Engineer: The target's only tryptophan sits in a loop near its N-terminus, a broad ring at one end of the site. The protein is an ArsR family transcriptional regulator from Ignicoccus, possibly just one domain of it.

Target sequence: MGTDKTRTWRSRPLAFMIYNLITAKGSVKLSELQESLSYVPPFKDAGISKTELLKALMYLELNGLVHVRRDRSDYIITLLEKAPSQS

Starting minibinder, 92 residues: DKRREIIRKIYFIIMVKFLMIFNYLENRYDKYKNKLKKYMKIIKKDNGSEEDKRVIDKYERKIENLESQKERIYKDFNKIIKIMIKDIRKKR

A model of the two together, with the target as the first chain:
Amino acid sequence: MGTDKTRTWRSRPLAFMIYNLITAKGSVKLSELQESLSYVPPFKDAGISKTELLKALMYLELNGLVHVRRDRSDYIITLLEKAPSQS
Amino acid sequence: DKRREIIRKIYFIIMVKFLMIFNYLENRYDKYKNKLKKYMKIIKKDNGSEEDKRVIDKYERKIENLESQKERIYKDFNKIIKIMIKDIRKKR
């Protein structure tokens, strides 16, 4: 009974909207992302959950676009540059 | 540089627009799916009338149209994402 399929196809637009915000700032905290997104029309009424944000960030991290690391009670997200020779 | 900031703002606006479109289509899709589900429960007990068949067919056509719209828009979105990522990564 796979009725708990959420709106998975919308998760990609969300992930790349977040990526665009991160590229503008270079580095951002999860709490800052959550607040910034709360003003975007799809999230104005209900906001966006930390869980939904983390899922989108995991997608971005798996694709090598960002790095997510824990910092106490928050997360710090940094832009990854996919330069071939840079370490 | 200032041109890159403008380009990033443009892509952000485009992403917001796609998110709004997908949310609208998903909400419409769920609405018609739920209505169809309710009608199918009522008919299950009895043979549906000709009017019931017309209502079911109407909702099924609306669902099919929404699925087609979602697929076309998702294709466009994927094309834009590839371009956006290329533009963002190119300049380091």

Analyst: Every structure and binding outcome here is computed, with no measured affinity behind it. The starting design, our first baseline, has two helices and no reliably placed position on the target. Substitutions always refer to the binder.

Engineer: Would F12A+R89F be a gain or a loss for binding?

Analyst: A predicted loss. The first helix gives up an aromatic ring, while the second gains one in place of a positive charge. Neither design docks convincingly, so no contact explains the drop.

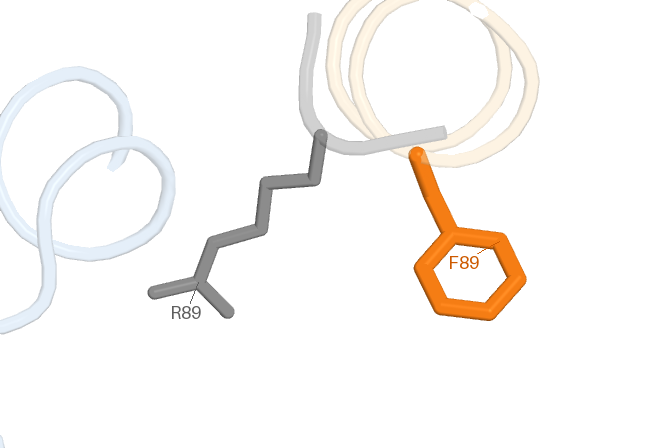
R89F, with the old binder overlaid on the new pose and no target residue near enough to draw; close-ups show old side chains in gray, new ones in orange and target residues in blue. Throughout, dashed lines are the polar contacts of just the one model drawn; the text counts only contacts that most of the models share.

Engineer: Claim: N27H+I81Q is a better binder than the baseline. Agree or disagree?

Analyst: Disagree; it's predicted to be about equal. An amide becomes an imidazole in the first helix, and a branched hydrophobe turns polar in the second. Placement remains uncertain.

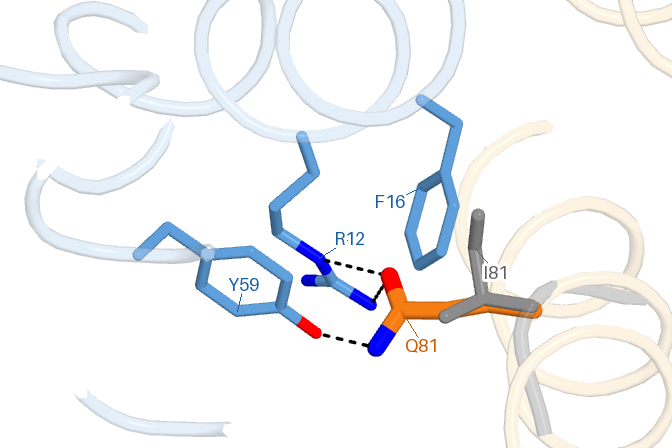
I81Q near target R12, F16 and Y59, with the old binder overlaid on the new pose.

Engineer: With E26D+N27R+R89Q, is binding tightened or loosened?

Analyst: Seemingly neither, in the prediction. The first helix gets a shorter acid and a new positive charge, and the second loses a charge, without producing a dependable interface.

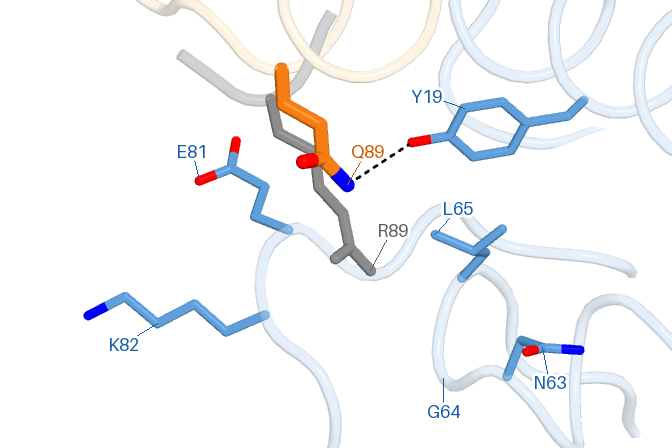
R89Q among target Y19, L65, E81 and K82.

Engineer: Compared with the baseline, does D46N+R89Q improve binding?

Analyst: No, predicted binding is on a par. D46, in the loop between the binder's helices, becomes a neutral amide. Docking stays unresolved, though glutamine at 89 has now appeared twice without an evident cost.

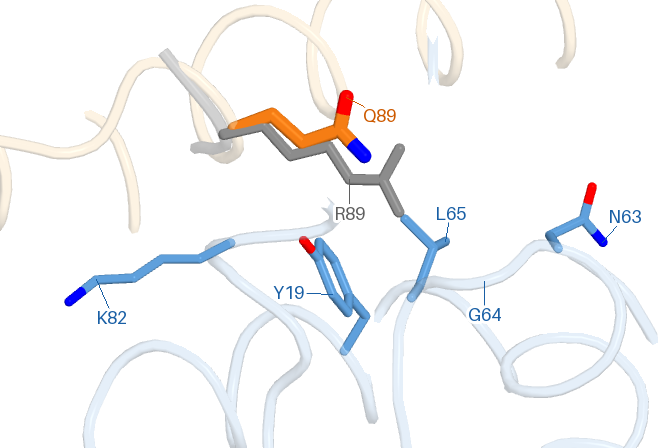
R89Q beside target Y19, N63, L65 and K82.

Engineer: Is M20Y+L25D a gain or a loss?

Analyst: A loss, as modelled. In the first helix, a flexible methionine becomes a bulky ring and a leucine becomes an acid. Aspartate suits helices poorly, which may contribute, but there are no trustworthy contacts to check.

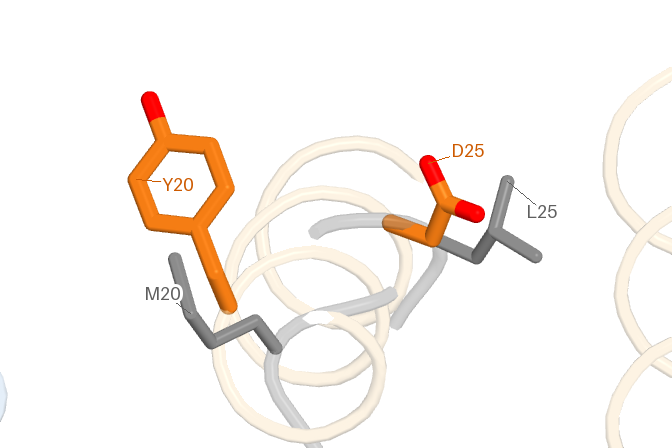
M20Y and L25D, with the old binder overlaid on the new pose and no target residue within drawing range.

Engineer: My claim is that M15Q+L19I beats the baseline. Agreed?

Analyst: No; it's expected to bind worse. The first helix becomes more polar at 15 and branches closer to the backbone at 19. Without a settled pose, the cause is unclear.

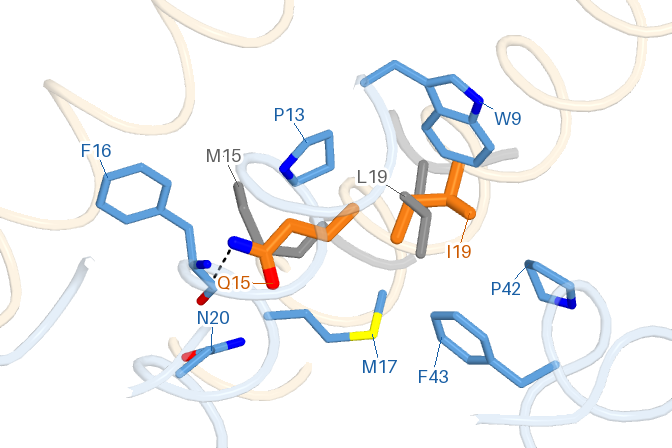
L19I and M15Q with target P13, F16, M17, P42 and F43.

Engineer: Does F12Y+F22L tighten or loosen binding?

Analyst: Neither, by the look of the prediction. One first-helix ring gains a hydroxyl and another gives way to a smaller hydrophobe. The binder still has no definite place on the target.

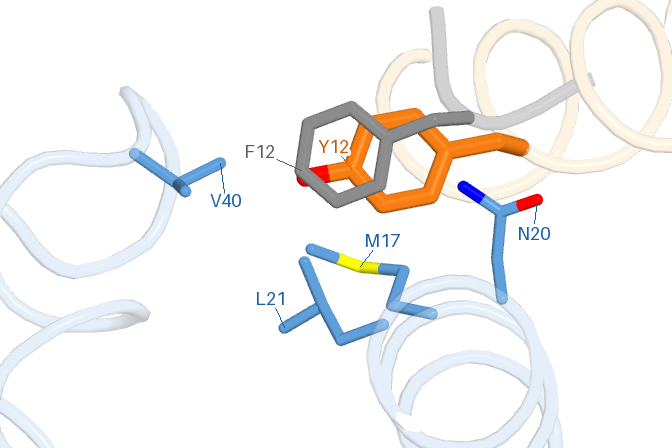
F12Y beside target M17, N20, L21 and V40.

Engineer: Is binding improved with R8Q+R92N?

Analyst: No, it's computed to be level with the baseline. Amides replace arginines early in the first helix and at the C-terminal tip. Shedding that positive charge leaves the docking unresolved.

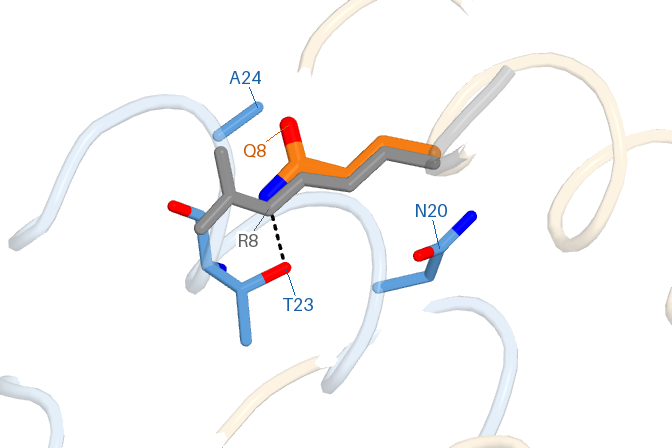
R8Q next to target N20, T23 and A24.

Engineer: F12L+R89Y: gain or loss?

Analyst: A predicted loss, again with no dependable contacts. Like F12A+R89F, it removes the ring at binder position 12 and adds one at 89, so these two variants can't tell us which change matters.

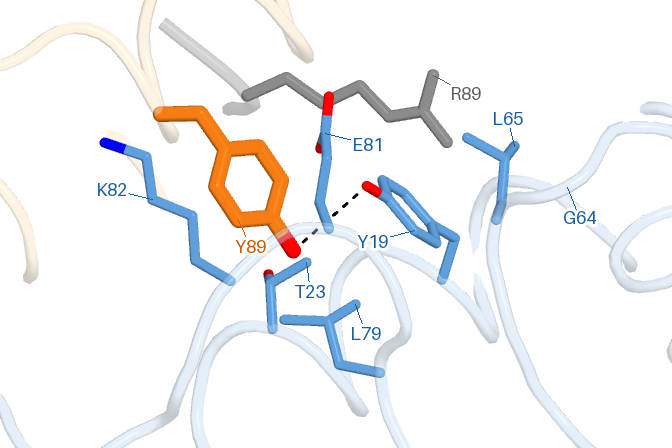
R89Y among target Y19, T23, L65, E81 and K82.

Engineer: Claim: Y11S+M20Y+Y74L binds better. Agree or disagree?

Analyst: Disagree; it's modelled as worse. Each helix loses a tyrosine, and the first gains another at 20. Both variants containing M20Y fall behind, which casts suspicion on it, but it has company each time and the poses are unreliable.

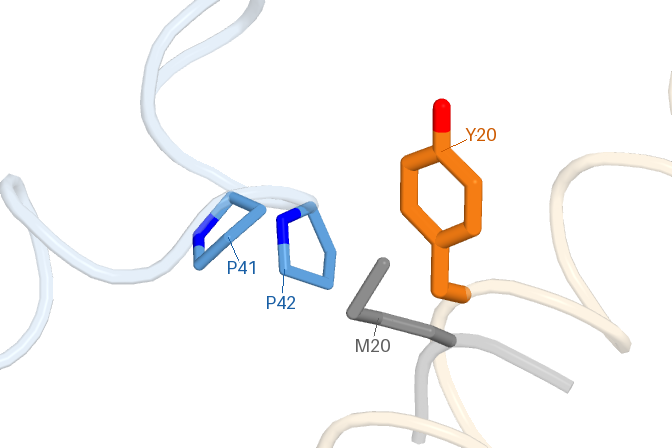
M20Y beside target P41 and P42.

Engineer: With L25R+F77K+R92F, tighter or looser?

Analyst: Looser, going by the prediction. A hydrophobe in each helix becomes positively charged, and the tail gains a ring. Both charged replacements of binder L25 accompany a decline, so that position may prefer a nonpolar residue, though no contacts confirm it here.

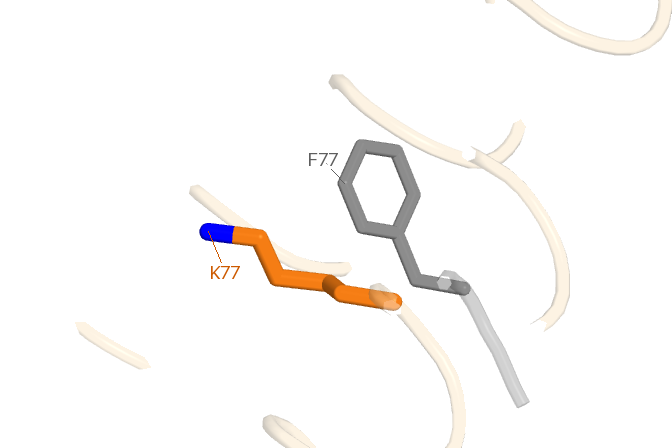
F77K, with the old binder overlaid on the new pose and no target residue close enough to show.

Engineer: Does R8K+E26K+K70L improve on the baseline?

Analyst: No, predicted binding declines. The first helix has a conservative swap at 8 and a charge reversal at 26, while the second loses a charge at 70. The placement is too uncertain to single one out.

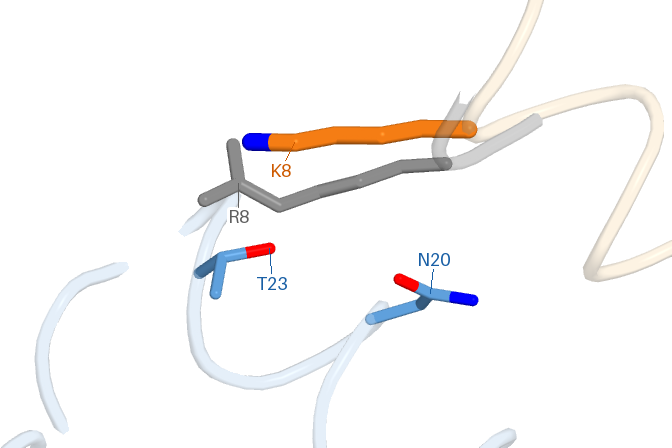
R8K near target N20 and T23, with the old binder overlaid on the new pose.

Engineer: Would F12N+F22M+D30N be a gain or a loss?

Analyst: Neither one, as computed. The first helix loses two rings and an acid, and docking stays uncertain. Since binder F12 can go without an overall penalty here, I'd tentatively suspect the aromatics at 89 in the earlier paired losses.

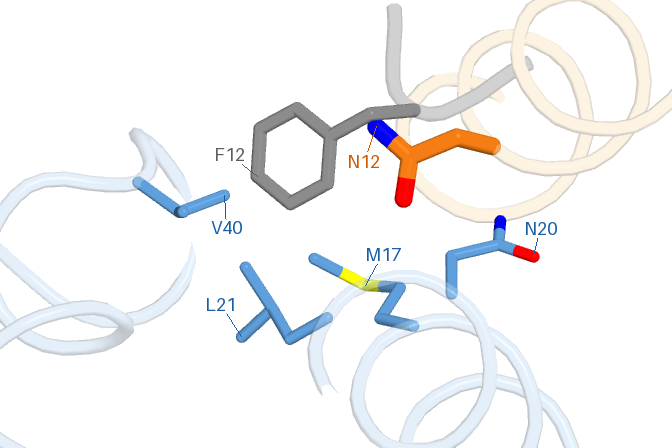
F12N with target M17, N20, L21 and V40.

Engineer: Claim: L19Y+Y29N is the better binder. Do you agree?

Analyst: Agree, it's predicted to bind far better, and it becomes the baseline. A well-defined pose now appears. Binder Y19, in the first helix, lies against target R10, L14, M17, P42 and F43, and hydrogen-bonds to target R10 and E52. Further along that helix, N29 rests against the target's tryptophan, W9.

Engineer: What does tyrosine offer that leucine doesn't?

Analyst: A longer reach and a polar tip. Its ring can fill a largely hydrophobic pocket while its hydroxyl meets the charged groups there. That is a plausible reason for the gain, but the smaller residue at 29 may also make room for target W9, and the two arrive together.

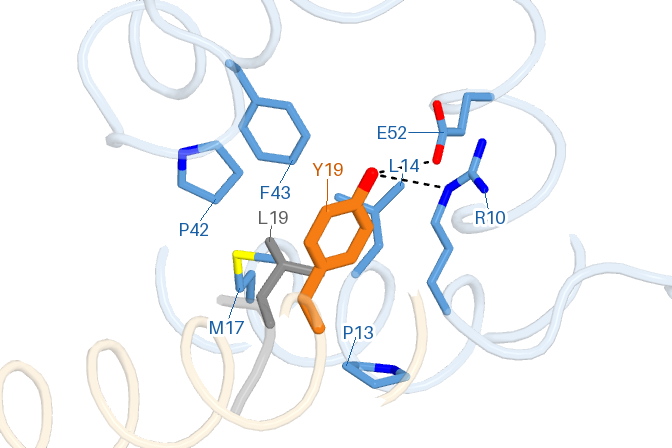
L19Y among target R10, L14, M17, P42, F43 and E52.

Engineer: With M15F+K33N, is binding tightened or loosened?

Analyst: Loosened, by the look of the model. Both sit in the first helix. Position 15 touches target F16 and M17 with either side chain, and 33 has no consistent target contact before or after. The contacts don't explain the loss, though a rigid ring might fit less comfortably than flexible methionine.

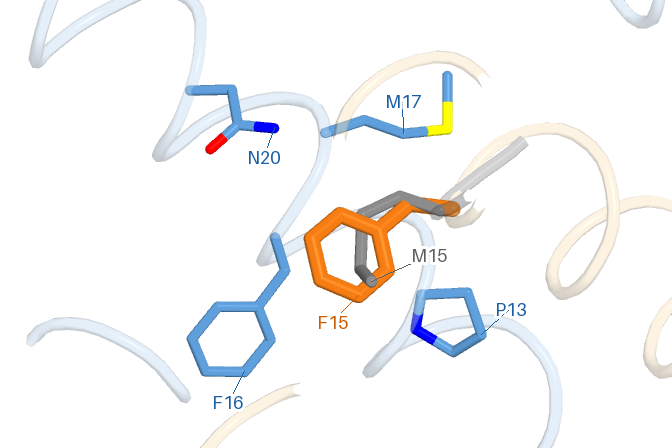
M15F beside target P13, F16, M17 and N20.

Engineer: Against the baseline, does Y19L+E71K+I81L improve binding?

Analyst: No, predicted binding declines sharply, and the well-defined pose disappears. Binder Y19 had filled its pocket and bonded to target R10 and E52, which leucine has no hydroxyl to do. In the second helix, I81 had touched target F16, while E71 had no regular partner. Losing the tyrosine is the likeliest cause, although it isn't isolated. N29 is still present and doesn't hold the pose in this variant.

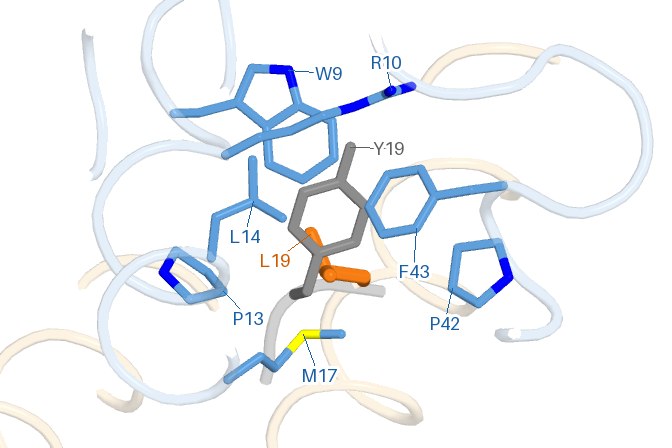
Y19L with target R10, L14, M17, P42 and F43.

Engineer: Would N23S+E67F+I81A be a gain or a loss?

Analyst: A predicted gain, and these substitutions join L19Y+Y29N in the baseline. In the first helix, N23 had hydrogen-bonded to target R10, which S23 only grazes. In the second, E67 had rested against target W9, which F67 hardly reaches. A81 keeps the contact that I81 had with target F16.

Engineer: How can less contact help?

Analyst: Other contacts shift. Binder R8 gains side-chain and backbone hydrogen bonds to target N20, and binder E26 gains one to the backbone of target R10, while binder Y74 loses its bond to the backbone of target W9. Smaller side chains at 23 and 81 may let the helices settle differently, but no single substitution can take the credit.

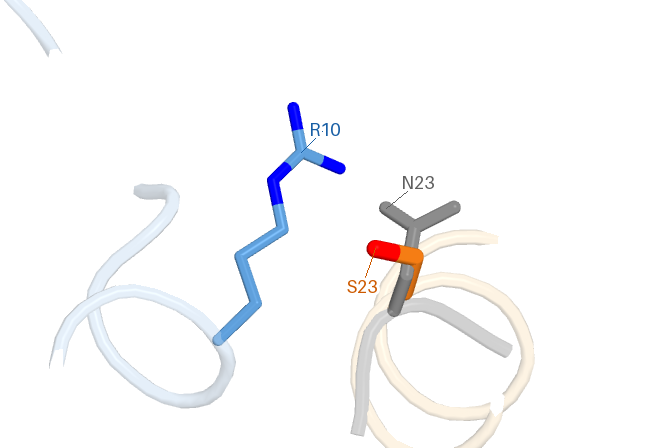
N23S next to target R10.

Engineer: Claim: E26Y+K70I+I88Q binds better than this baseline. Agree or disagree?

Analyst: Disagree; it's predicted to bind far worse. Binder E26, in the first helix, had touched target R7, W9 and R10, with hydrogen bonds to the backbone of the latter two and a salt bridge to R10. Y26 keeps only contact with target W9. In the second helix, I70 loses the contact K70 had with that tryptophan. Q88 still touches target Y19 and T23, as I88 did, and now hydrogen-bonds to target N20 and T23.

Engineer: So the new hydrogen bonds don't compensate?

Analyst: Apparently not. Binder F12 also gains contact with target L37, and binder R89 bonds to the backbone of target G64. But binder R8 loses its bonds to target N20, and binder L25 leaves target W9. I suspect the missing carboxylate most, since it held both backbone and charge in that loop, though the three changes can't be separated.

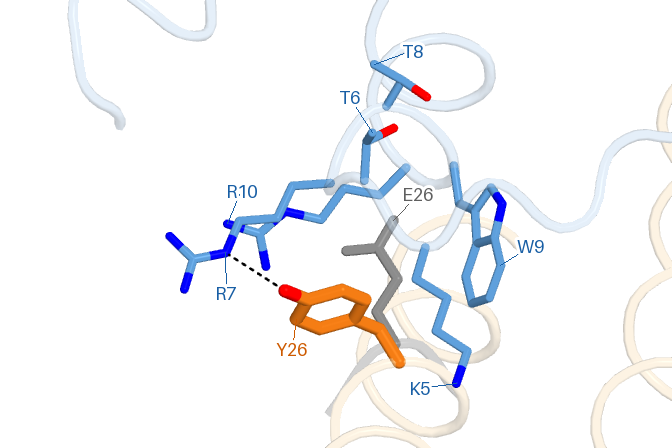
E26Y beside the target loop, including R7, T8, W9 and R10.

Engineer: Which design comes out best overall?

Analyst: The one carrying L19Y+N23S+Y29N+E67F+I81A. It has a confidently modelled interface and is predicted to bind far better than the start.

Final sequence: DKRREIIRKIYFIIMVKFYMIFSYLENRNDKYKNKLKKYMKIIKKDNGSEEDKRVIDKYERKIENLFSQKERIYKDFNKIAKIMIKDIRKKR

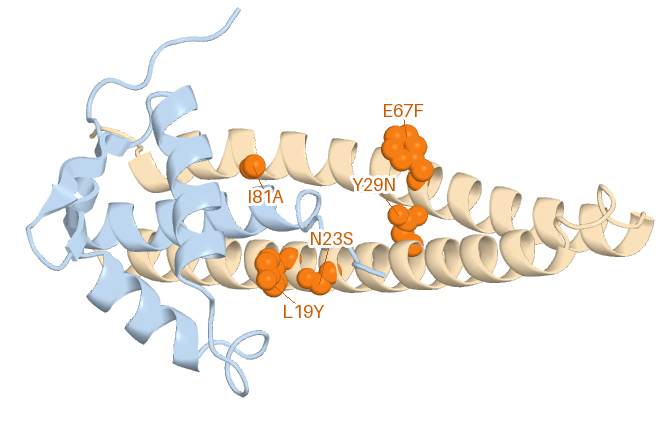
The whole final complex, with the target in pale blue, the binder in pale orange and side chains that differ from the start as orange spheres.

Engineer: What does this target want from a binder?

Analyst: The predictions favor tyrosine at binder position 19, with its ring among target L14, M17, P42 and F43 and its hydroxyl bonded to target E52. They also favor glutamate at 26, pairing with target R10 and gripping the loop backbone. Target W9 is surrounded by binder F22, L25, E26, N29 and K70.

The rest of the modelled interface is largely hydrophobic. Binder F12, M15 and V16 cover target M17, while binder F77, A81, M84 and I85 meet target F16, and binder I88 lies against target Y19 and T23. Hydrogen bonds complete it: binder R8 to target N20, binder Y74 to target R12, and binder R89 to target Y19 and the backbone of target L80 and E81. Small residues suffice at binder 23 and 81.

Engineer: And what should a design avoid?

Analyst: Above all, the predictions argue against giving up binder Y19 or E26. More tentatively, they discourage aromatics at binder 15, 20 and 89 and a charge at 25. Each of these lessons comes from combined substitutions, and those for 20, 25 and 89 come from designs with uncertain poses.